Substitutions in a minibinder against a DUF4258 domain-containing protein

The target was a DUF4258 domain-containing protein from Hyphomicrobiales.

Target sequence: MSNIIPMKAPQPKKLSRQEFKNHVLKLLETGQVKVTAHLRRDHPERAISFRQIEMCLEKGTVQTDPFLNAYGNWQGEIYRHMAGQELIVVAALEWEEQVIVITAFEP

Starting binder sequence: QNEEEEEEDEDDEESEENRENLKRFAKRYSKYVEKYYKKYKKIAAQGGKLSPDERDFIKNIIHILKILLKQLAQ

A model of the two together, with the target as the first chain:
Amino acid sequence: MSNIIPMKAPQPKKLSRQEFKNHVLKLLETGQVKVTAHLRRDHPERAISFRQIEMCLEKGTVQTDPFLNAYGNWQGEIYRHMAGQELIVVAALEWEEQVIVITAFEP
Amino acid sequence: QNEEEEEEDEDDEESEENRENLKRFAKRYSKYVEKYYKKYKKIAAQGGKLSPDERDFIKNIIHILKILLKQLAQ
């Protein structure tokens, strides 16, 4: 009876590129992705859609080691090149809760 | 009591590794800012302006760089 509440894994002090990507994928699969309000408002006329952000999170690669940001969240970049377009999505992990999309841009 | 010293040593190594990652990230974003600063100066000297997309891009990159530099200053 004492352990009926699921326990969250603690946030690690180190996180590899693959581990960062794996956690992004888990949260994406359950829809636990937050895009900031300005990204939602700023995209109707731009080349970068929410769909492209989702595709980059899902199919892109982490090419730079992630780091712990000032808010205590693991932050990294996910890169994707498709059909002559490059995209970088900057994302942070609220550990085991959600992916926060900070920004997205064409490098 | 050596346990605290061991934890501090491990935390120091992990903190230094994270700090090196921050430095690499900050260096890359500084290059983005430098690229657009040079572009802006040329455009401004000719009486022009960055496009809205270019302004948004540089605004976001400067914002990220400020956060990285603030963390590095800690």
């Amino acid at each position: 009876m004492s352990n009926i509440i699921p326990m969250k894994a603690p946030q690690p002090k180190k996180l590899s590129r693959q581990e960062f990507k794996n956690h992004v994928l888990k949260l994406l699969e359950t829809g636990q992705v937050k895009v900031t309000a300005h990204l939602r408002r700023d995209h109707p006329e731009r080349a970068i859609s929410f769909r492209q952000i989702e595709m980059c999170l899902e199919k892109g690669t982490v090419q730079t080691d992630p780091f712990l940001n000032a808010y205590g969240n693991w932050q990294g970049e996910i890169y994707r090149h498709m059909a002559g377009q490059e995209l970088i999505v900057v994302a942070a992990l609220e550990w085991e809760e959600q992916v926060i999309v900070i920004t997205a841009f064409e490098p | 009591q050596n346990e605290e010293e061991e934890e501090e040593d491990e935390d120091d190594e992990e903190s230094e590794e994270n700090r090196e990652n921050l430095k690499r990230f900050a260096k890359r974003y500084s290059k983005y800012v430098e690229k657009y600063y040079k572009k802006y100066k040329k455009i401004a000297a000719q009486g022009g302006k960055l496009s809205p997309d270019e302004r948004d891009f540089i605004k976001n990159i400067i914002h990220i760089l400020k956060i990285l530099l603030k963390q590095l200053a800690q």

All structures and effects on binding described here were inferred by computation, and none was measured.

The first design changed F to Y at position 57 and I to M at position 61, both in binder helix 2. Neither original residue had assignable contacts, because the starting binder could not be placed reliably on the target. Together the substitutions were expected to help greatly, and this became the working design. Y57 hydrogen-bonded to the backbone of target A104, and M61 lay against target F105. A flexible, nonpolar methionine plausibly suited that aromatic ring, although the gain could not be assigned to either substitution alone.

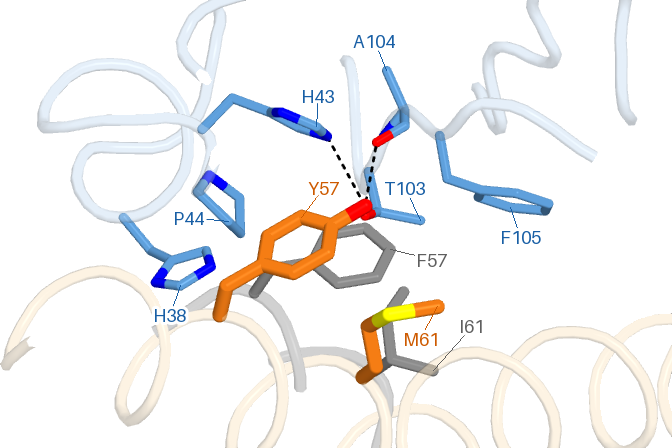
F to Y at position 57 and I to M at position 61 near target A104 and F105, with the old binder laid onto the new pose (old side chains gray, new ones orange, target residues blue). Only one of the repeated predictions is pictured each time, with dashes for its possible hydrogen bonds; some don't hold up in repeat predictions, and the text doesn't count them.

The second design replaced D with Y at position 53 of helix 2, where the aspartate had no consistent target partner. This was expected to hurt severely and was not kept. The binder no longer had a dependable placement, a result the contacts did not explain.

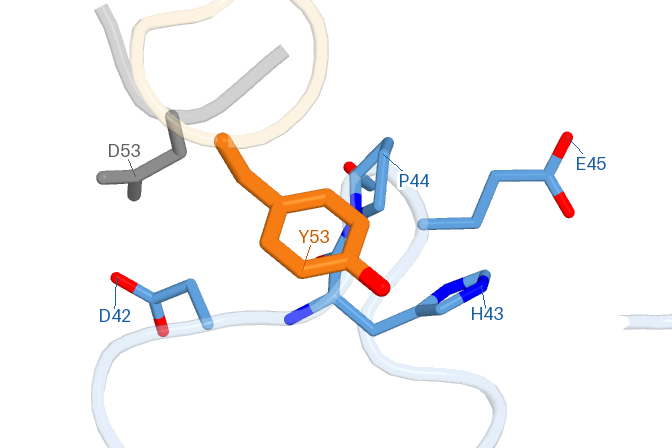
D to Y at position 53 near target H43, P44 and E45, with the variant overlaid on the earlier pose.

In helix 1, the third design changed N to M at position 18. The asparagine had rested against target F67 and L68 and hydrogen-bonded to the L68 backbone. The substitution was expected to hurt greatly, so N18 stayed. No reliable complex emerged. Methionine lacks an amide, which suggested that the hydrogen bond to the target strand had helped to locate the helix.

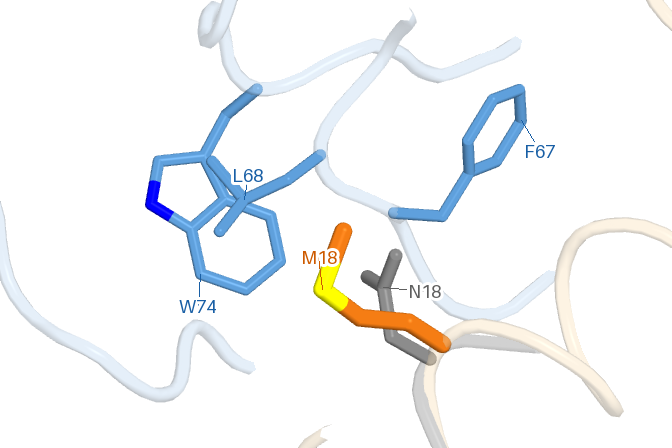
N to M at position 18 beside target F67, L68 and W74, with the variant overlaid on the earlier pose.

The fourth design changed R to H at position 28, where the helix 1 arginine had contacted target T64 and formed a salt bridge with target E77. Expected to hurt binding badly, it was set aside. The binder's position became uncertain, probably because the shorter, mostly uncharged histidine could not replace the ion pair.

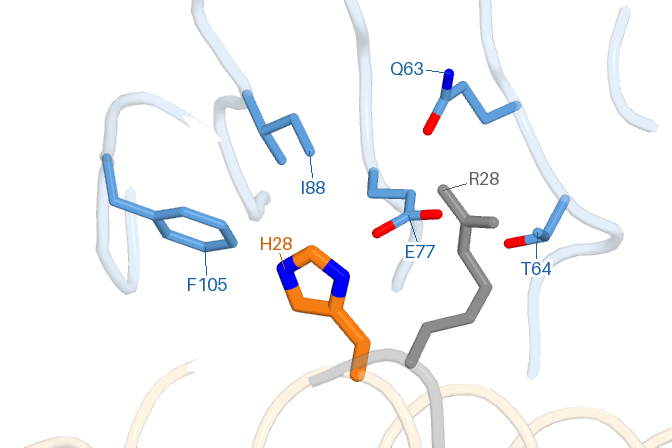
R to H at position 28 near target T64 and E77, with the variant overlaid on the earlier pose.

The fifth design changed Y to L at position 57, whose tyrosine had hydrogen-bonded to the backbone of target A104. This was expected to help, and the working design now carried L57 and M61. The leucine sat against target F105, joining the nonpolar binder side chains around that ring. Hydrophobic contact there appeared to be worth more than the tyrosine's hydrogen bond.

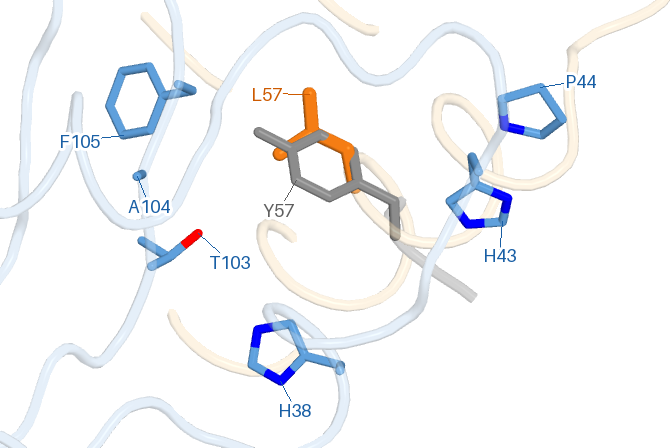
Y to L at position 57, with target T103, A104 and F105.

In the sixth design, D became E at position 11 of helix 1, the site of a salt bridge to target K13. Binding was expected to be essentially unchanged, and D11 was retained. Glutamate formed the same bridge, so the flexible lysine apparently accommodated either length of acidic side chain.

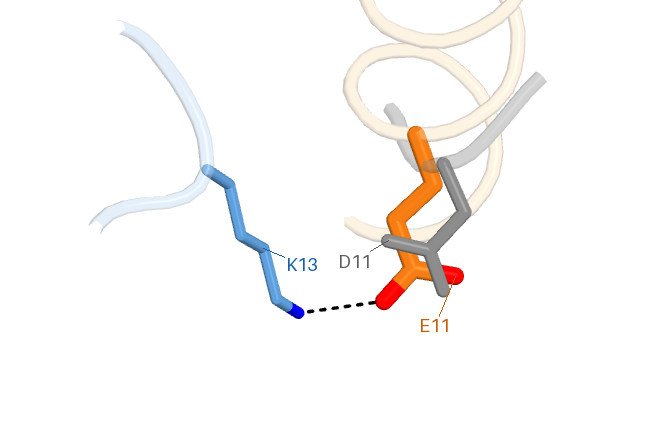
D to E at position 11, with target K13.

The seventh design changed E to R at position 16, a helix 1 site with no lasting target contact. The charge reversal was expected neither to help nor to hurt and was not adopted. Arginine found no steady partner either, consistent with a position outside the interface.

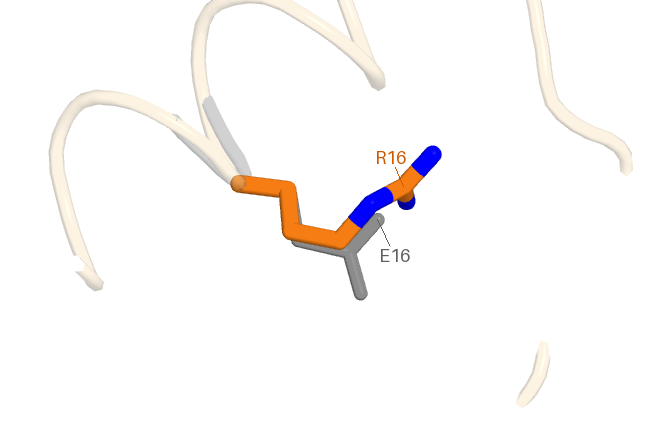
E to R at position 16, with no target residue near enough to be drawn.

The eighth design replaced R with L at position 24 of helix 1, where the arginine had only grazed target D65. It was expected to hurt considerably, and the working design stood. Leucine made no persistent contact, and the binder adopted a different pose. Loss of a longer-range attraction to the aspartate may have contributed, but so faint a contact did not account for the size of the effect.

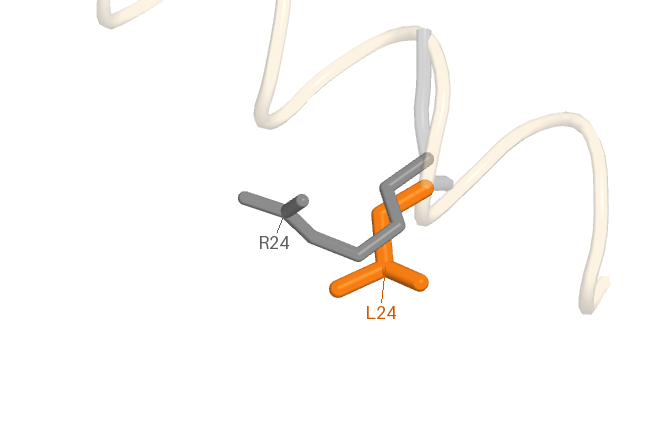
R to L at position 24, with the old binder laid onto the new pose and no target residue near enough to be drawn.

The ninth design combined E to L at position 14 in helix 1 with I to T at position 64 in helix 2. E14 had lain along target K13 and K14, and I64 against target I102 and T103. The pair was expected to hurt and was dropped. In a changed pose, L14 had no stable partner, while T64 met target F67 and hydrogen-bonded to target Q75. The smaller, polar threonine may have suited the I102 patch less well, though its effect was not isolated.

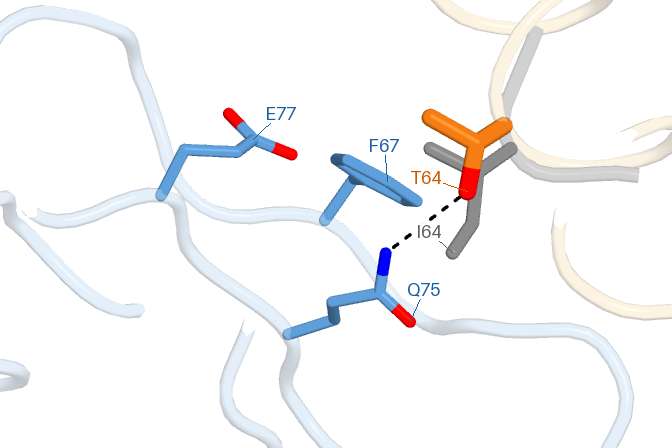
I to T at position 64 near target F67, Q75 and E77, with the old binder laid onto the new pose.

The tenth design changed Y to R at position 36 in helix 1 and N to L at position 60 in helix 2. Y36 had contacted target F105 and E106 and hydrogen-bonded to the E106 backbone; N60 had touched target H38 and hydrogen-bonded to target T103. These substitutions were expected to hurt greatly, and neither was kept. The binder shifted, with R36 forming a salt bridge to target D42 and L60 just brushing target I102. Binder E14 also lost target K13, and binder Y32 lost target I88 and P107. The new ion pair apparently could not make up for the lost hydrogen bonds and aromatic packing.

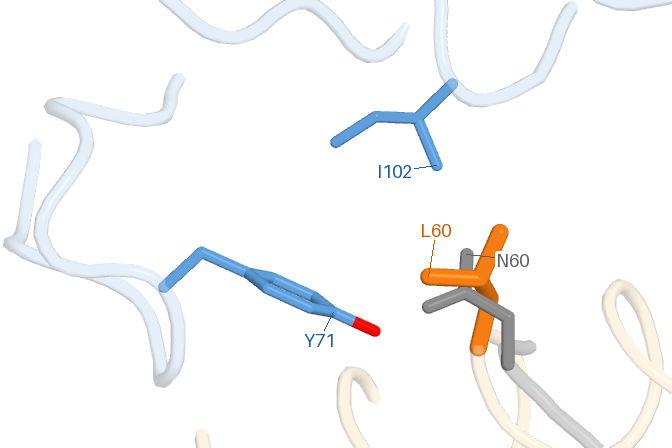
N to L at position 60 near target Y71 and I102, with the old binder laid onto the new pose.

The eleventh design changed D to Y at position 53 again, now alongside L57. In this working design, D53 had formed a salt bridge with target R46. The substitution was expected to make little difference, and D53 remained. Tyrosine lay against target H43, E45 and R46, with a backbone hydrogen bond to E45, perhaps offsetting the lost bridge. The contrast with the second design suggested that tolerance here depended on the residue at binder position 57, one helical turn away.

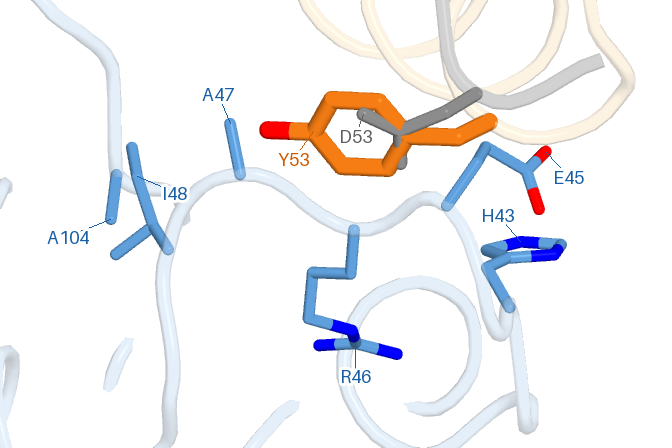
D to Y at position 53, with target H43, E45 and R46.

The twelfth design paired L to Y at position 22 in helix 1 with M to Q at position 61 in helix 2. The original residues had rested on target F67 and F105, respectively. The combination was expected to hurt markedly and went no further. Y22 touched target F67 and N69, but Q61 had no steady contact. Binder N21 gained target F67 while losing target D65 and its hydrogen bond to the target P66 backbone, and binder Y36 parted from F105. Either a polar amide beside F105 or extra bulk beside F67 could have unsettled the interface.

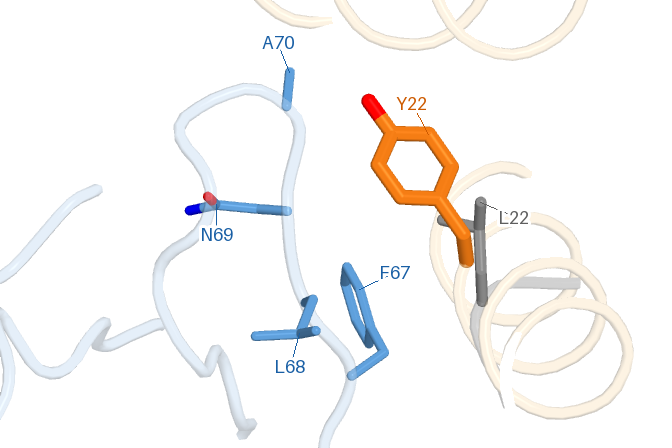
L to Y at position 22, with target F67, L68, N69 and A70.

In the thirteenth design, P became G at position 52 of helix 2, where proline had made no regular contact with the target. No appreciable effect was expected, and proline was kept. Glycine was equally unengaged, suggesting that the interface relied on neither the ring nor its rigidity.

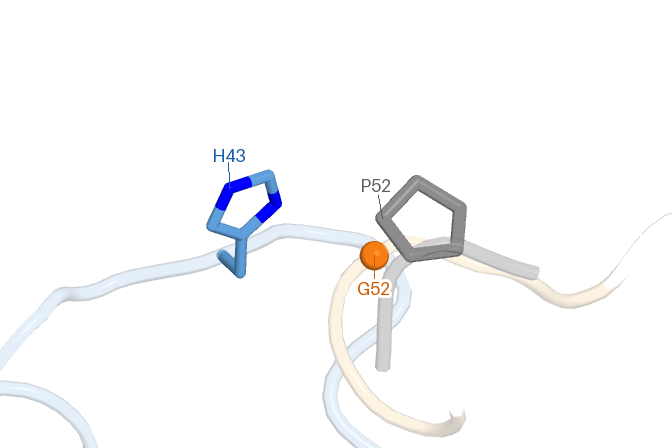
P to G at position 52, with target H43.

The fourteenth design changed N to D at position 21 and Y to W at position 32, both in helix 1. N21 had adjoined target D65 and hydrogen-bonded to the target P66 backbone, while Y32 had nestled among target I88, F105 and P107. Expected to hurt severely, the pair was discarded. The complex could not be modelled with confidence. An aspartate side chain cannot donate that hydrogen bond and might have repelled D65, and tryptophan might have been too large for its site; the two causes could not be separated.

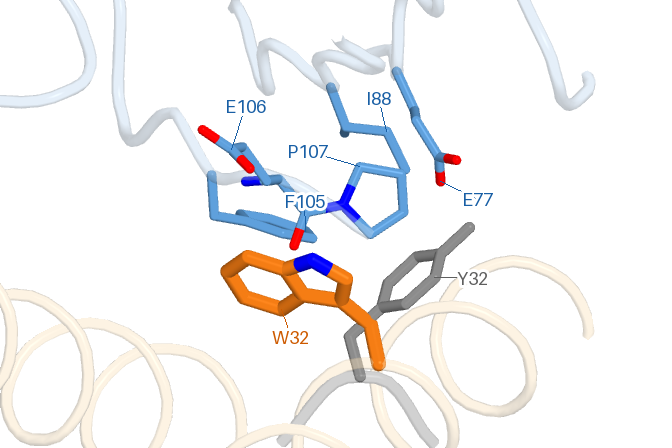
Y to W at position 32 near target I88, F105 and P107, with the variant overlaid on the earlier pose.

The fifteenth design joined E to L at position 14 with D to Y at position 53. E14 had contacted target K13 and K14, and D53 had paired with target R46. On balance this was expected neither to help nor to hurt, leaving the working design as it was. L14 still met both lysines, presumably along their hydrocarbon stems, and Y53 met target H43 and R46, although binder L57 lost target F105. The tolerance of L14 here pointed tentatively to T64 as the liability in the ninth design.

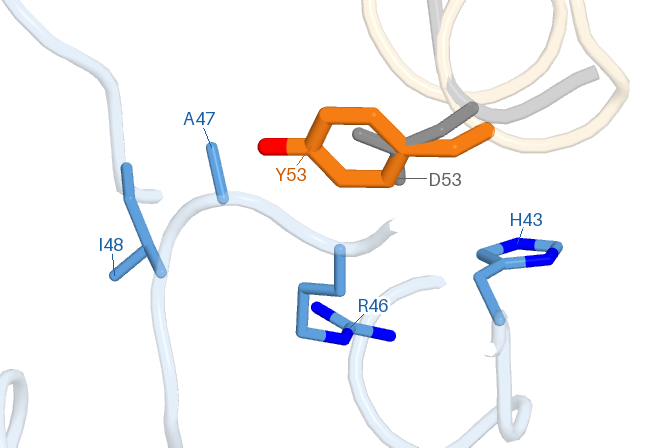
D to Y at position 53, with target H43, R46, A47 and I48.

The sixteenth design changed K to E at position 35 in helix 1 and D to Y at position 56 in helix 2. K35 had hydrogen-bonded to the backbone of target P107, and D56 had made only marginal contact with target H43. The substitutions were expected to hurt greatly and were not carried forward. No trustworthy placement remained. Glutamate could not donate the lysine's hydrogen bond and may have been repelled by the target's C terminus, while tyrosine may have crowded the H43 region, but neither was tried alone.

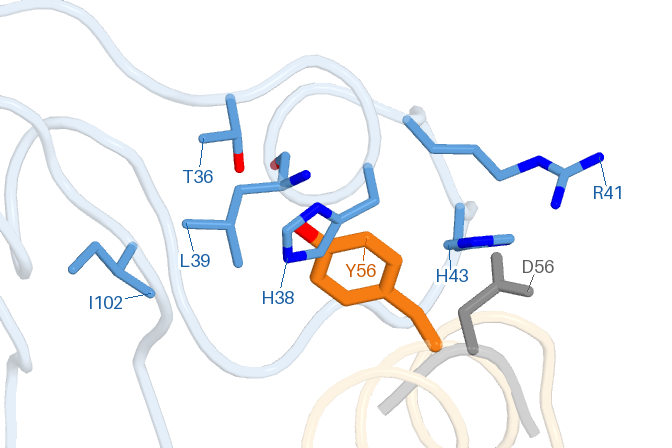
D to Y at position 56 near target H38, R41 and H43, with the variant overlaid on the earlier pose.

The best design overall was the fifth, which differed from the start by F to L at position 57 and I to M at position 61. Together these were expected to help greatly, and the interface was predicted with confidence.

Final binder sequence: QNEEEEEEDEDDEESEENRENLKRFAKRYSKYVEKYYKKYKKIAAQGGKLSPDERDLIKNMIHILKILLKQLAQ

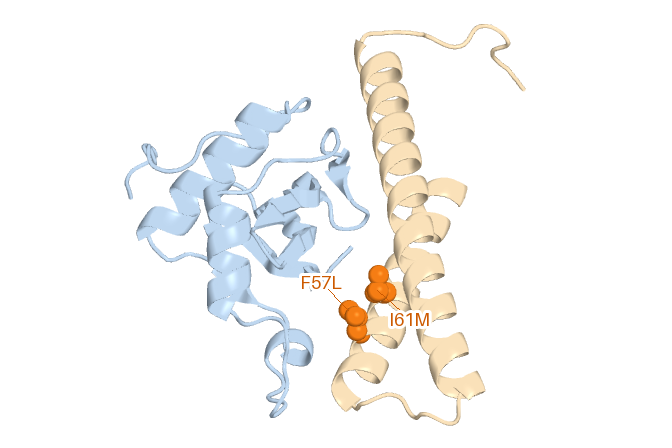
The whole final complex, with the target pale blue, the binder pale orange and the side chains that differ from the start as orange spheres.

Overall, the predictions favored a binder that covered the nonpolar surface of the target's strands. Binder Y29, Y32, Y36, L57 and M61 surrounded target F105, with leucine preferred to tyrosine at position 57. Binder L22, F25 and L68 covered target F67, and binder I64 met target I102 and T103. Around these patches, the favored binder had hydrogen-bonding side chains at N18, N21, K35, Y36 and Q71 for the target backbone and at N60 for target T103, plus a long cation at R28 for target E77. Binder positions 11, 16 and 52 tolerated the substitutions tried, as did 14 and 53 in some settings. The predictions argued against trading N18 or R24 for a nonpolar residue, or R28 for histidine. Less certainly, since these substitutions came in pairs, they disfavored polar residues at binder positions 61 and 64, acids at 21 and 35, added bulk at 22, 32 and 56, and the loss of Y36 and N60.